The starting design is a 71-residue minibinder that lays its first and third helices against the ribosomal protein L11 methyltransferase-like protein of Leptospira interrogans.

Starting design: SAEETFMKIQAYVGGERTEENLQIIARELKGLPKEFIEFLLQFVLMMRQKYGDTPAFDEMIKVLREAVANA

Target, possibly one domain of the full protein: MEKIFELVPNNQNRILELYCGSGLIAIALKSKTTSWLGYEISSDCVQQAKRNVLLNGISSCDFKTLNLETDWIDSEEVLNSSFWIMNPPRAGLSKKVLQTLIKTSPNGFLYSSCNHTTLVRDLSLFLNKDYKLSNVTLVDFFPRTKHFEVIVKVEKKD

Every structure and every effect on binding described here is computed rather than measured.

Helix 3 supplies most of the interface. Its Phe36, Phe39, Phe43 and Met46 cover a largely hydrophobic surface formed by a target helix (Leu119, Val120, Leu123, Leu127) and the neighbouring strands (Leu133, Val136, Leu138, Val150). Salt bridges flank this patch, joining binder Glu35 to target Lys157 and binder Lys50 to target Asp140. Binder Tyr51 meets the target loop at Lys146 and Phe148, while Glu3, Phe6 and Met7 of helix 1 gather around target Thr117. This design is the first running best, and each mutant is built on the running best and compared with it.

Should Q42E be made, recognition of the target is predicted to continue essentially unaltered. Gln42, on helix 3, only grazes target Leu133 and Val136, and glutamate just brushes Leu133. With so little contact, the added charge probably stays in water at little cost. The substitution is not kept.

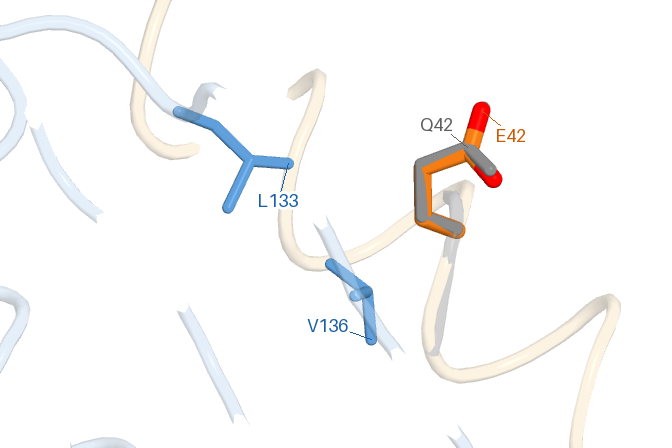
Q42E beside target Leu133 and Val136, with the old side chain gray, the new one orange and target residues blue. The close-ups each come from a single predicted structure, whose polar contacts are dashed; the text follows the consensus of the predictions, so the two can differ.

If E35M is applied to the binder, predicted binding goes down. Glu35, early in helix 3, rests against target Leu127 and Asn128 and pairs with Lys157. Methionine cannot form that salt bridge, which may explain the loss, but the mutant has no reliable modelled placement to confirm it. Glu35 stays.

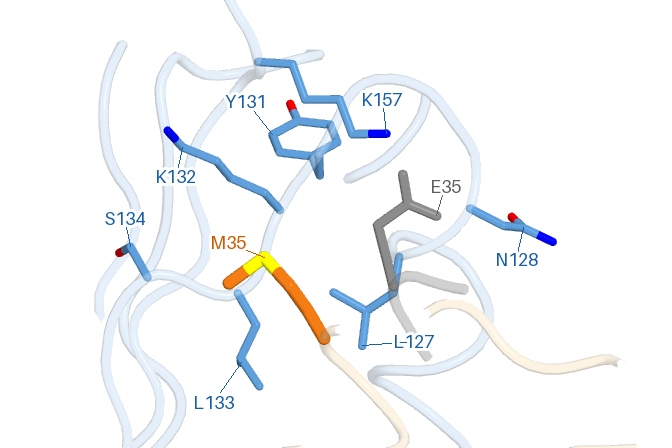
E35M with target residues including Leu127, Asn128 and Lys157.

Carrying F39S, the modelled complex appears far less stable than the running best. Binder Phe39 sits in the middle of the hydrophobic patch, touching target Leu119, Val120, Leu123, Leu127, Leu133 and Val136. How the mutant sits is uncertain, but a small, polar serine would presumably leave this space between helix and strands unfilled.

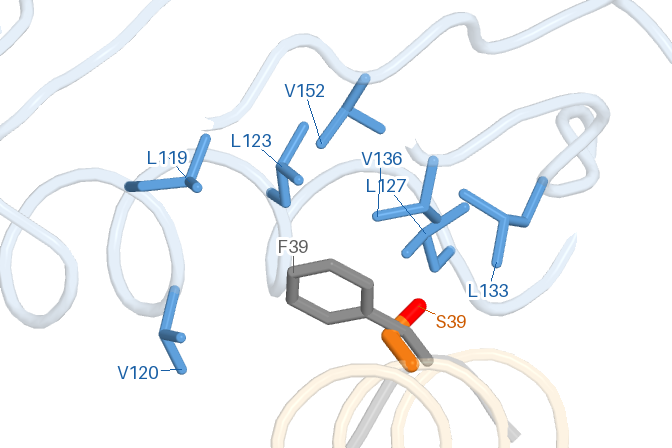
F39S laid onto the earlier design's pose, among target residues including Leu123, Leu127 and Leu133.

For M46A, the prediction is that binding worsens. Met46 reaches from helix 3 to Val136, Leu138 and Val150 on the target's strands. Alanine suits a helix, so the likelier problem is that its methyl group cannot span the gap, although the mutant's position is too uncertain to show this.

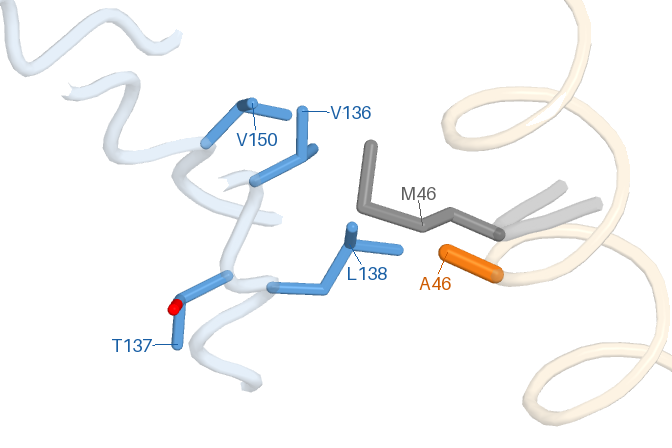
M46A facing target Val136, Thr137, Leu138 and Val150.

Should F43Q be made, recognition is expected to deteriorate sharply. Binder Phe43, one turn beyond Phe39, lies against target His116, Phe148 and Val150. No dependable arrangement emerges for the mutant. A reasonable inference is that glutamine's amide would give up water in this mostly nonpolar site without finding good hydrogen-bond partners.

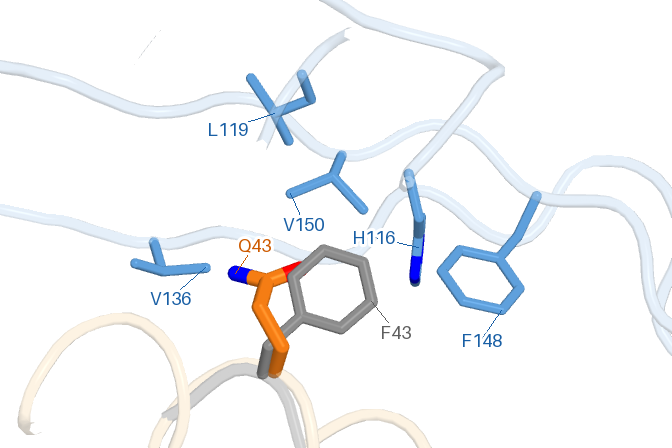
F43Q with target residues including His116, Phe148 and Val150.

If Q10F is applied, computed binding falls. Gln10, on helix 1, makes only glancing contact with target Thr117. An aromatic ring might be too bulky here, or a poor partner for the threonine hydroxyl, but with no trustworthy structure for the mutant the cause remains open.

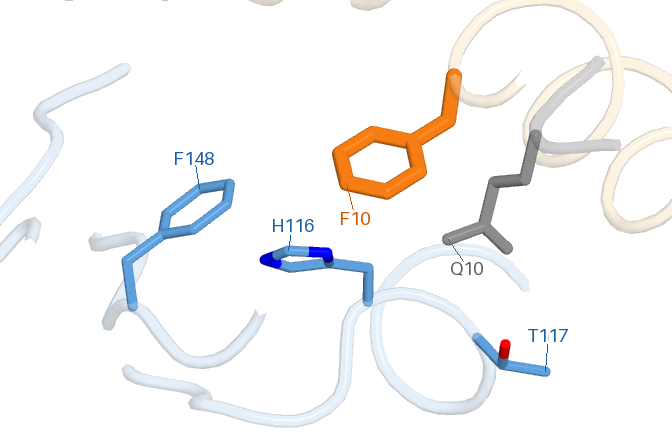
Q10F near target His116, Thr117 and Phe148.

Carrying Q42M, the predicted complex appears about as stable as the running best. Methionine settles against target Leu133 and Val136, which the binder's glutamine hardly reaches, yet the added contact brings no clear benefit. Together with Q42E, this suggests a tolerant position at the rim of the interface. Gln42 is retained.

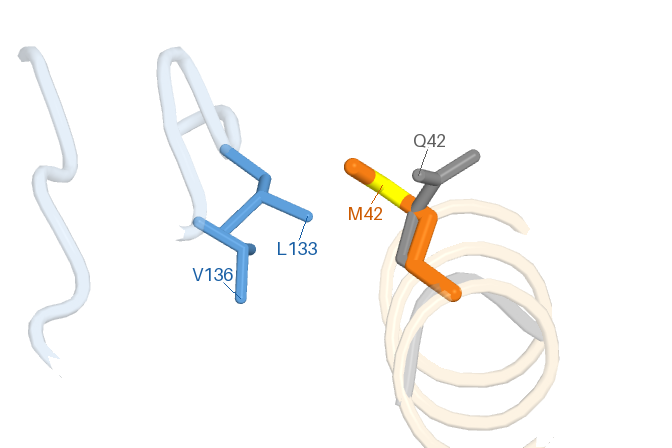
Q42M beside target Leu133 and Val136.

With E3F, the computed consequence is weaker binding. Glu3, near the start of helix 1, lies against target Thr117 and Arg121. An acidic side chain plausibly suits this polar, positively charged spot better than a phenyl ring does, though the mutant cannot be placed with confidence.

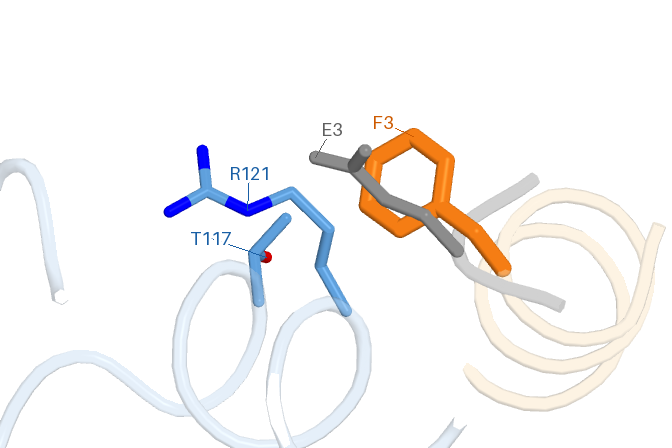
E3F beside target Thr117 and Arg121.

Should E35W be made, recognition is predicted to deteriorate. Tryptophan removes the charge that pairs binder Glu35 with target Lys157 and brings a large ring to the site beside target Leu127 and Asn128. Its own contacts are unresolved, but as with methionine, extra hydrophobic surface seems a poor exchange for the carboxylate.

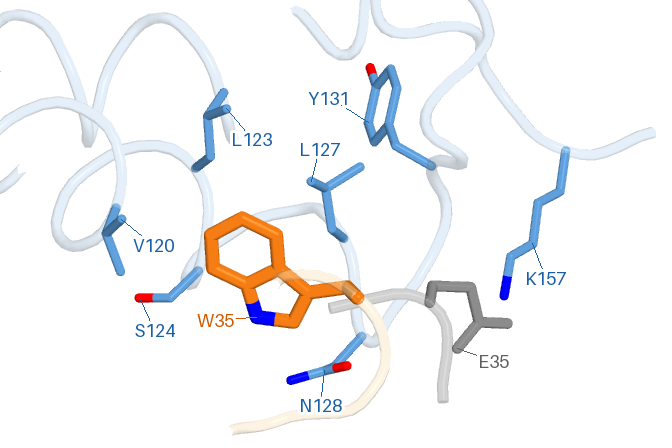
E35W with target residues including Leu127, Asn128, Tyr131 and Lys157.

If F36R is applied, predicted binding drops steeply. Phe36, on helix 3, covers Val120, Ser124 and Leu127 along one face of the target helix. The mutant has no well-defined placement, and the cost of burying a long, charged side chain against that face is a likely reason for the loss. The starting design remains the running best.

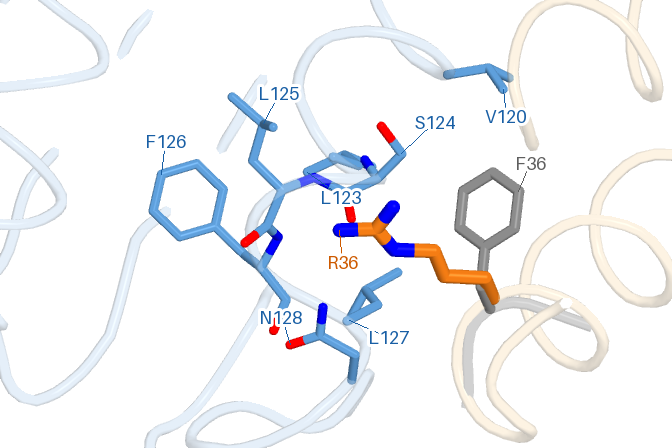
F36R laid onto the earlier design's pose, with target residues including Val120, Ser124 and Leu127.

Carrying F36V, the modelled complex appears more stable than the running best. Valine keeps the contact with target Ser124 and gives up those with Val120 and Leu127, while binder Leu40 now meets target Val120. A compact, uncharged residue may let the helices seat together more comfortably, so a side chain can touch less and still improve the design. F36V is carried forward.

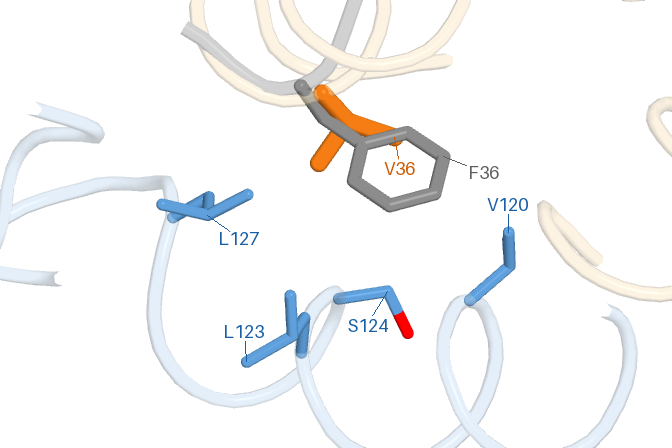
F36V facing target Val120, Leu123, Ser124 and Leu127.

For E38K, the prediction is that binding improves. Neither glutamate nor lysine at this helix 3 position holds a lasting contact with the target, and the differences appear elsewhere. Binder Glu35 trades its salt bridge to target Lys157 for contact with Lys132 and a hydrogen bond to the Leu133 backbone. Binder Gln42 gains target Val136, and binder Phe43 loses target Phe148. Reversing a charge one turn from Glu35 may help reorient it, but the contacts offer no direct explanation. The running best becomes F36V+E38K.

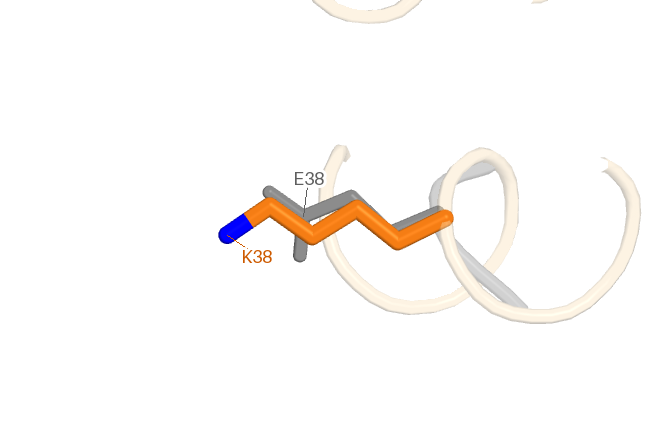
E38K, with no target residue close enough to be drawn.

Should E35I be made, predicted recognition deteriorates greatly. Isoleucine still touches target Leu127 and Lys132, and it rests against Leu133, but it cannot make glutamate's hydrogen bond to that residue's backbone. The hydrogen bond from binder Gln10 to target Thr117 and the contact of binder Pro33 with target Asn128, both present in the running best, also disappear. The carboxylate may therefore help position the whole binder.

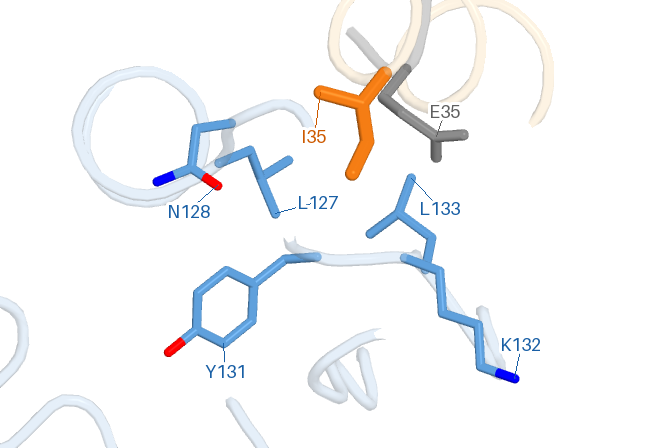
E35I with target residues including Leu127, Lys132 and Leu133.

If M46A is applied to the F36V+E38K binder, computed binding goes down by a wide margin. Alanine only skims target Val136 and Leu138 and loses Val150. Binder Gln42 and Lys50 pick up target Leu133 and Leu138, respectively, and binder Glu35 regains its salt bridge, but Phe6, Met7 and Gln10 of helix 1 all lose their hold on target Thr117. The binder seems to shift toward the gap at the expense of helix 1. Met46 stays.

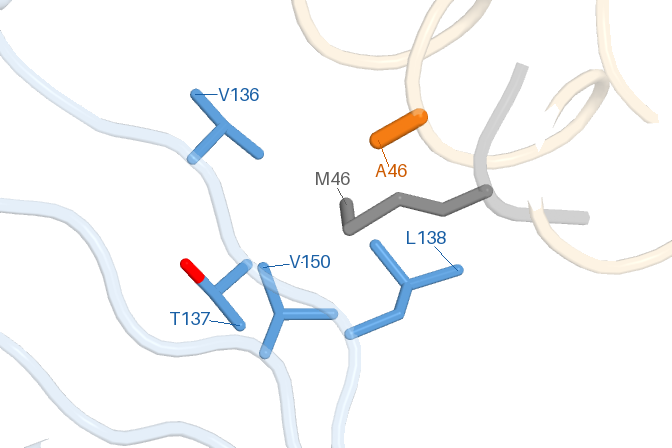
M46A near target Val136, Thr137, Leu138 and Val150.

Carrying F39L, the predicted complex appears more stable than the running best. Leucine retains target Val120, Leu123, Leu127, Leu133 and Val152, all touched by phenylalanine in the running best, and lets go of Leu119 and Val136. Unlike serine, it keeps the site filled with hydrocarbon, and it may fit among these aliphatic side chains more easily than a rigid ring. The running best is now F36V+E38K+F39L.

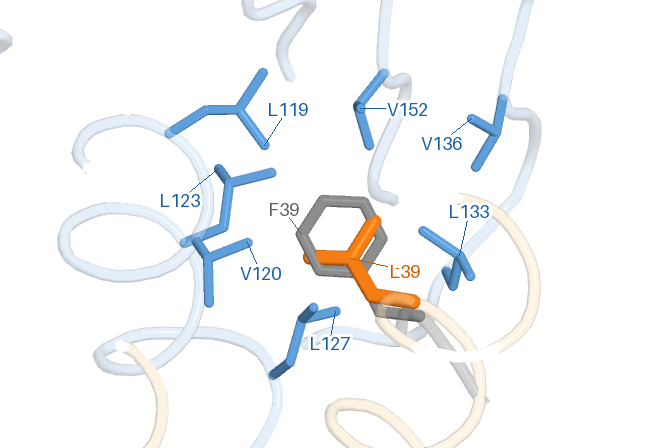
F39L among target residues including Val120, Leu123, Leu127, Leu133 and Val152.

With F43L, the computed consequence is stronger binding. In the running best, binder Phe43 touches target His116, Leu119, Val120 and Val150, and leucine keeps only Val150. Its binder neighbours gain, however: Leu39 reaches target Leu119, Met46 reaches Phe148, and Gln49 reaches Leu138. Trimming the side chain while keeping it nonpolar, as glutamine does not, probably lets helix 3 lie closer. F43L joins the running best.

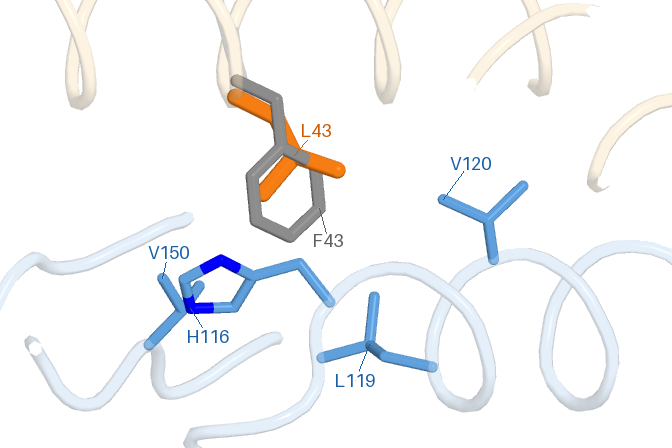
F43L facing target His116, Leu119, Val120 and Val150.

Should L39I be made, recognition is expected to deteriorate severely. Isoleucine holds target Leu123, Leu133 and Val152 but loses Leu119, Val120 and Leu127 on the target helix, and a new contact between binder Leu43 and target His116 does not compensate. Since the two side chains are isomers, shape is the likely cause: isoleucine branches next to the backbone, whereas leucine spreads its methyl groups farther out. Leu39 stays.

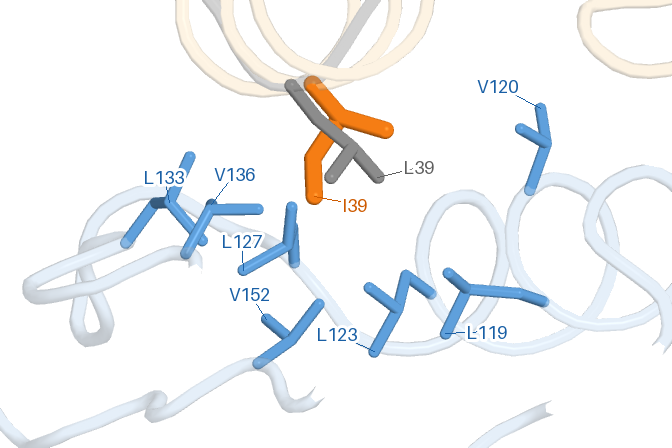
L39I among target residues including Leu119, Val120, Leu123 and Leu127.

If E35D is applied, predicted binding stays roughly flat. Aspartate preserves the contacts with target Leu127 and Lys132 and the hydrogen bond to the Leu133 backbone, and it also rests against Leu133. Elsewhere, binder Leu43 gains target His116 and binder Gln49 loses target Leu138. A shorter acid apparently does the same job, and the running best keeps Glu35.

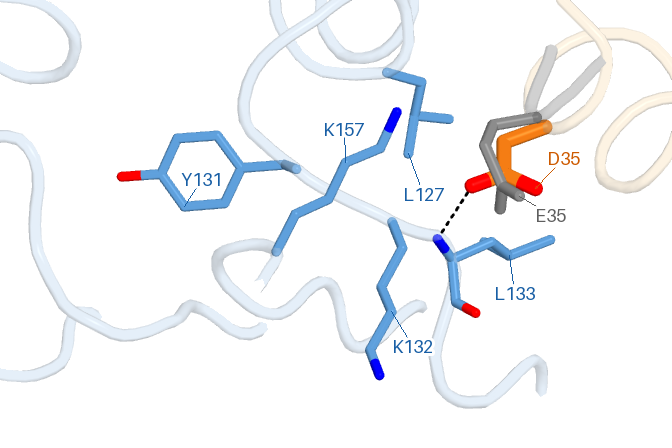
E35D with target residues including Leu127, Lys132 and Leu133.

Carrying E35H, the modelled complex appears much less stable than the running best. Histidine hydrogen-bonds to the backbone of target Leu127 instead of Leu133, and touches Asn128 instead of Lys132. Polarity alone thus seems insufficient at binder position 35, where only the acids are seen to make the bond to the target strand. The substitution is set aside.

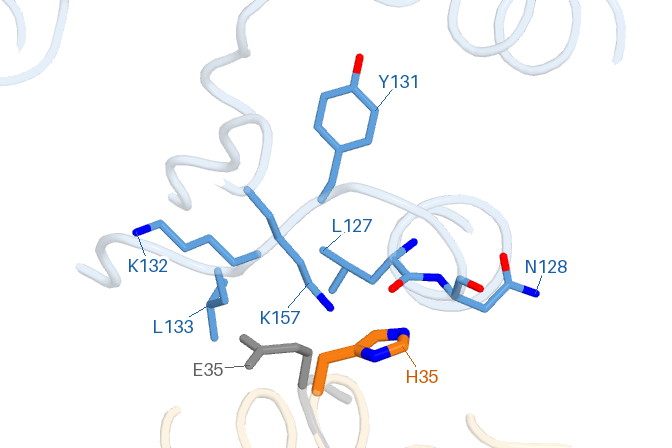
E35H with target residues including Leu127, Asn128, Lys132 and Leu133.

The best design overall is F36V+E38K+F39L+F43L, which is predicted to bind far better than the start and has a confidently modelled interface.

Final design: SAEETFMKIQAYVGGERTEENLQIIARELKGLPKEVIKLLLQLVLMMRQKYGDTPAFDEMIKVLREAVANA

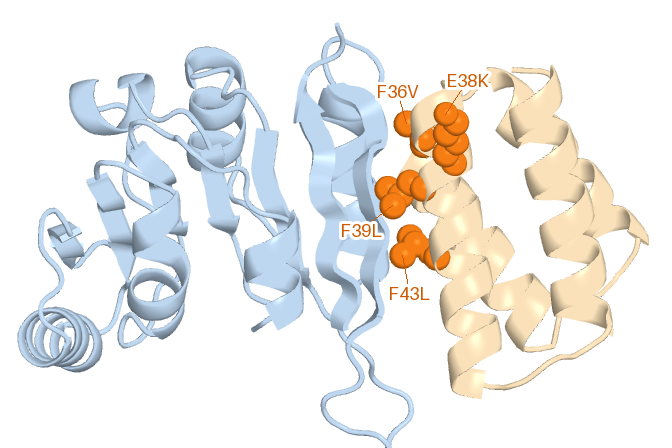
The whole final complex, with the target pale blue, the binder pale orange and the side chains of F36V+E38K+F39L+F43L as orange spheres.

Against this target, the predictions favor a helix with a stripe of moderately sized nonpolar side chains. Binder position 39 is central and does best with leucine, which spans the target's helix and strands. Valine at 36 and leucine at 43 each outperform phenylalanine, apparently by letting their neighbours engage, and position 46 benefits from methionine's reach toward target Leu138 and Phe148.

At one end of the stripe, the predictions favor glutamate or aspartate at binder position 35, hydrogen-bonded to the backbone of target Leu133, and lysine over glutamate at binder position 38. At the other end, binder Lys50 and Tyr51 hold the target loop around Asp140 and Lys146, although neither is varied here. On helix 1, the polar Glu3 and Gln10 are preferred to phenylalanine near target Thr117, while binder position 42 accepts glutamine, glutamate or methionine about equally. The binder changes to avoid are polar or charged residues at 36, 39 and 43, isoleucine at 39, truncation at 46, and loss of the acid at 35.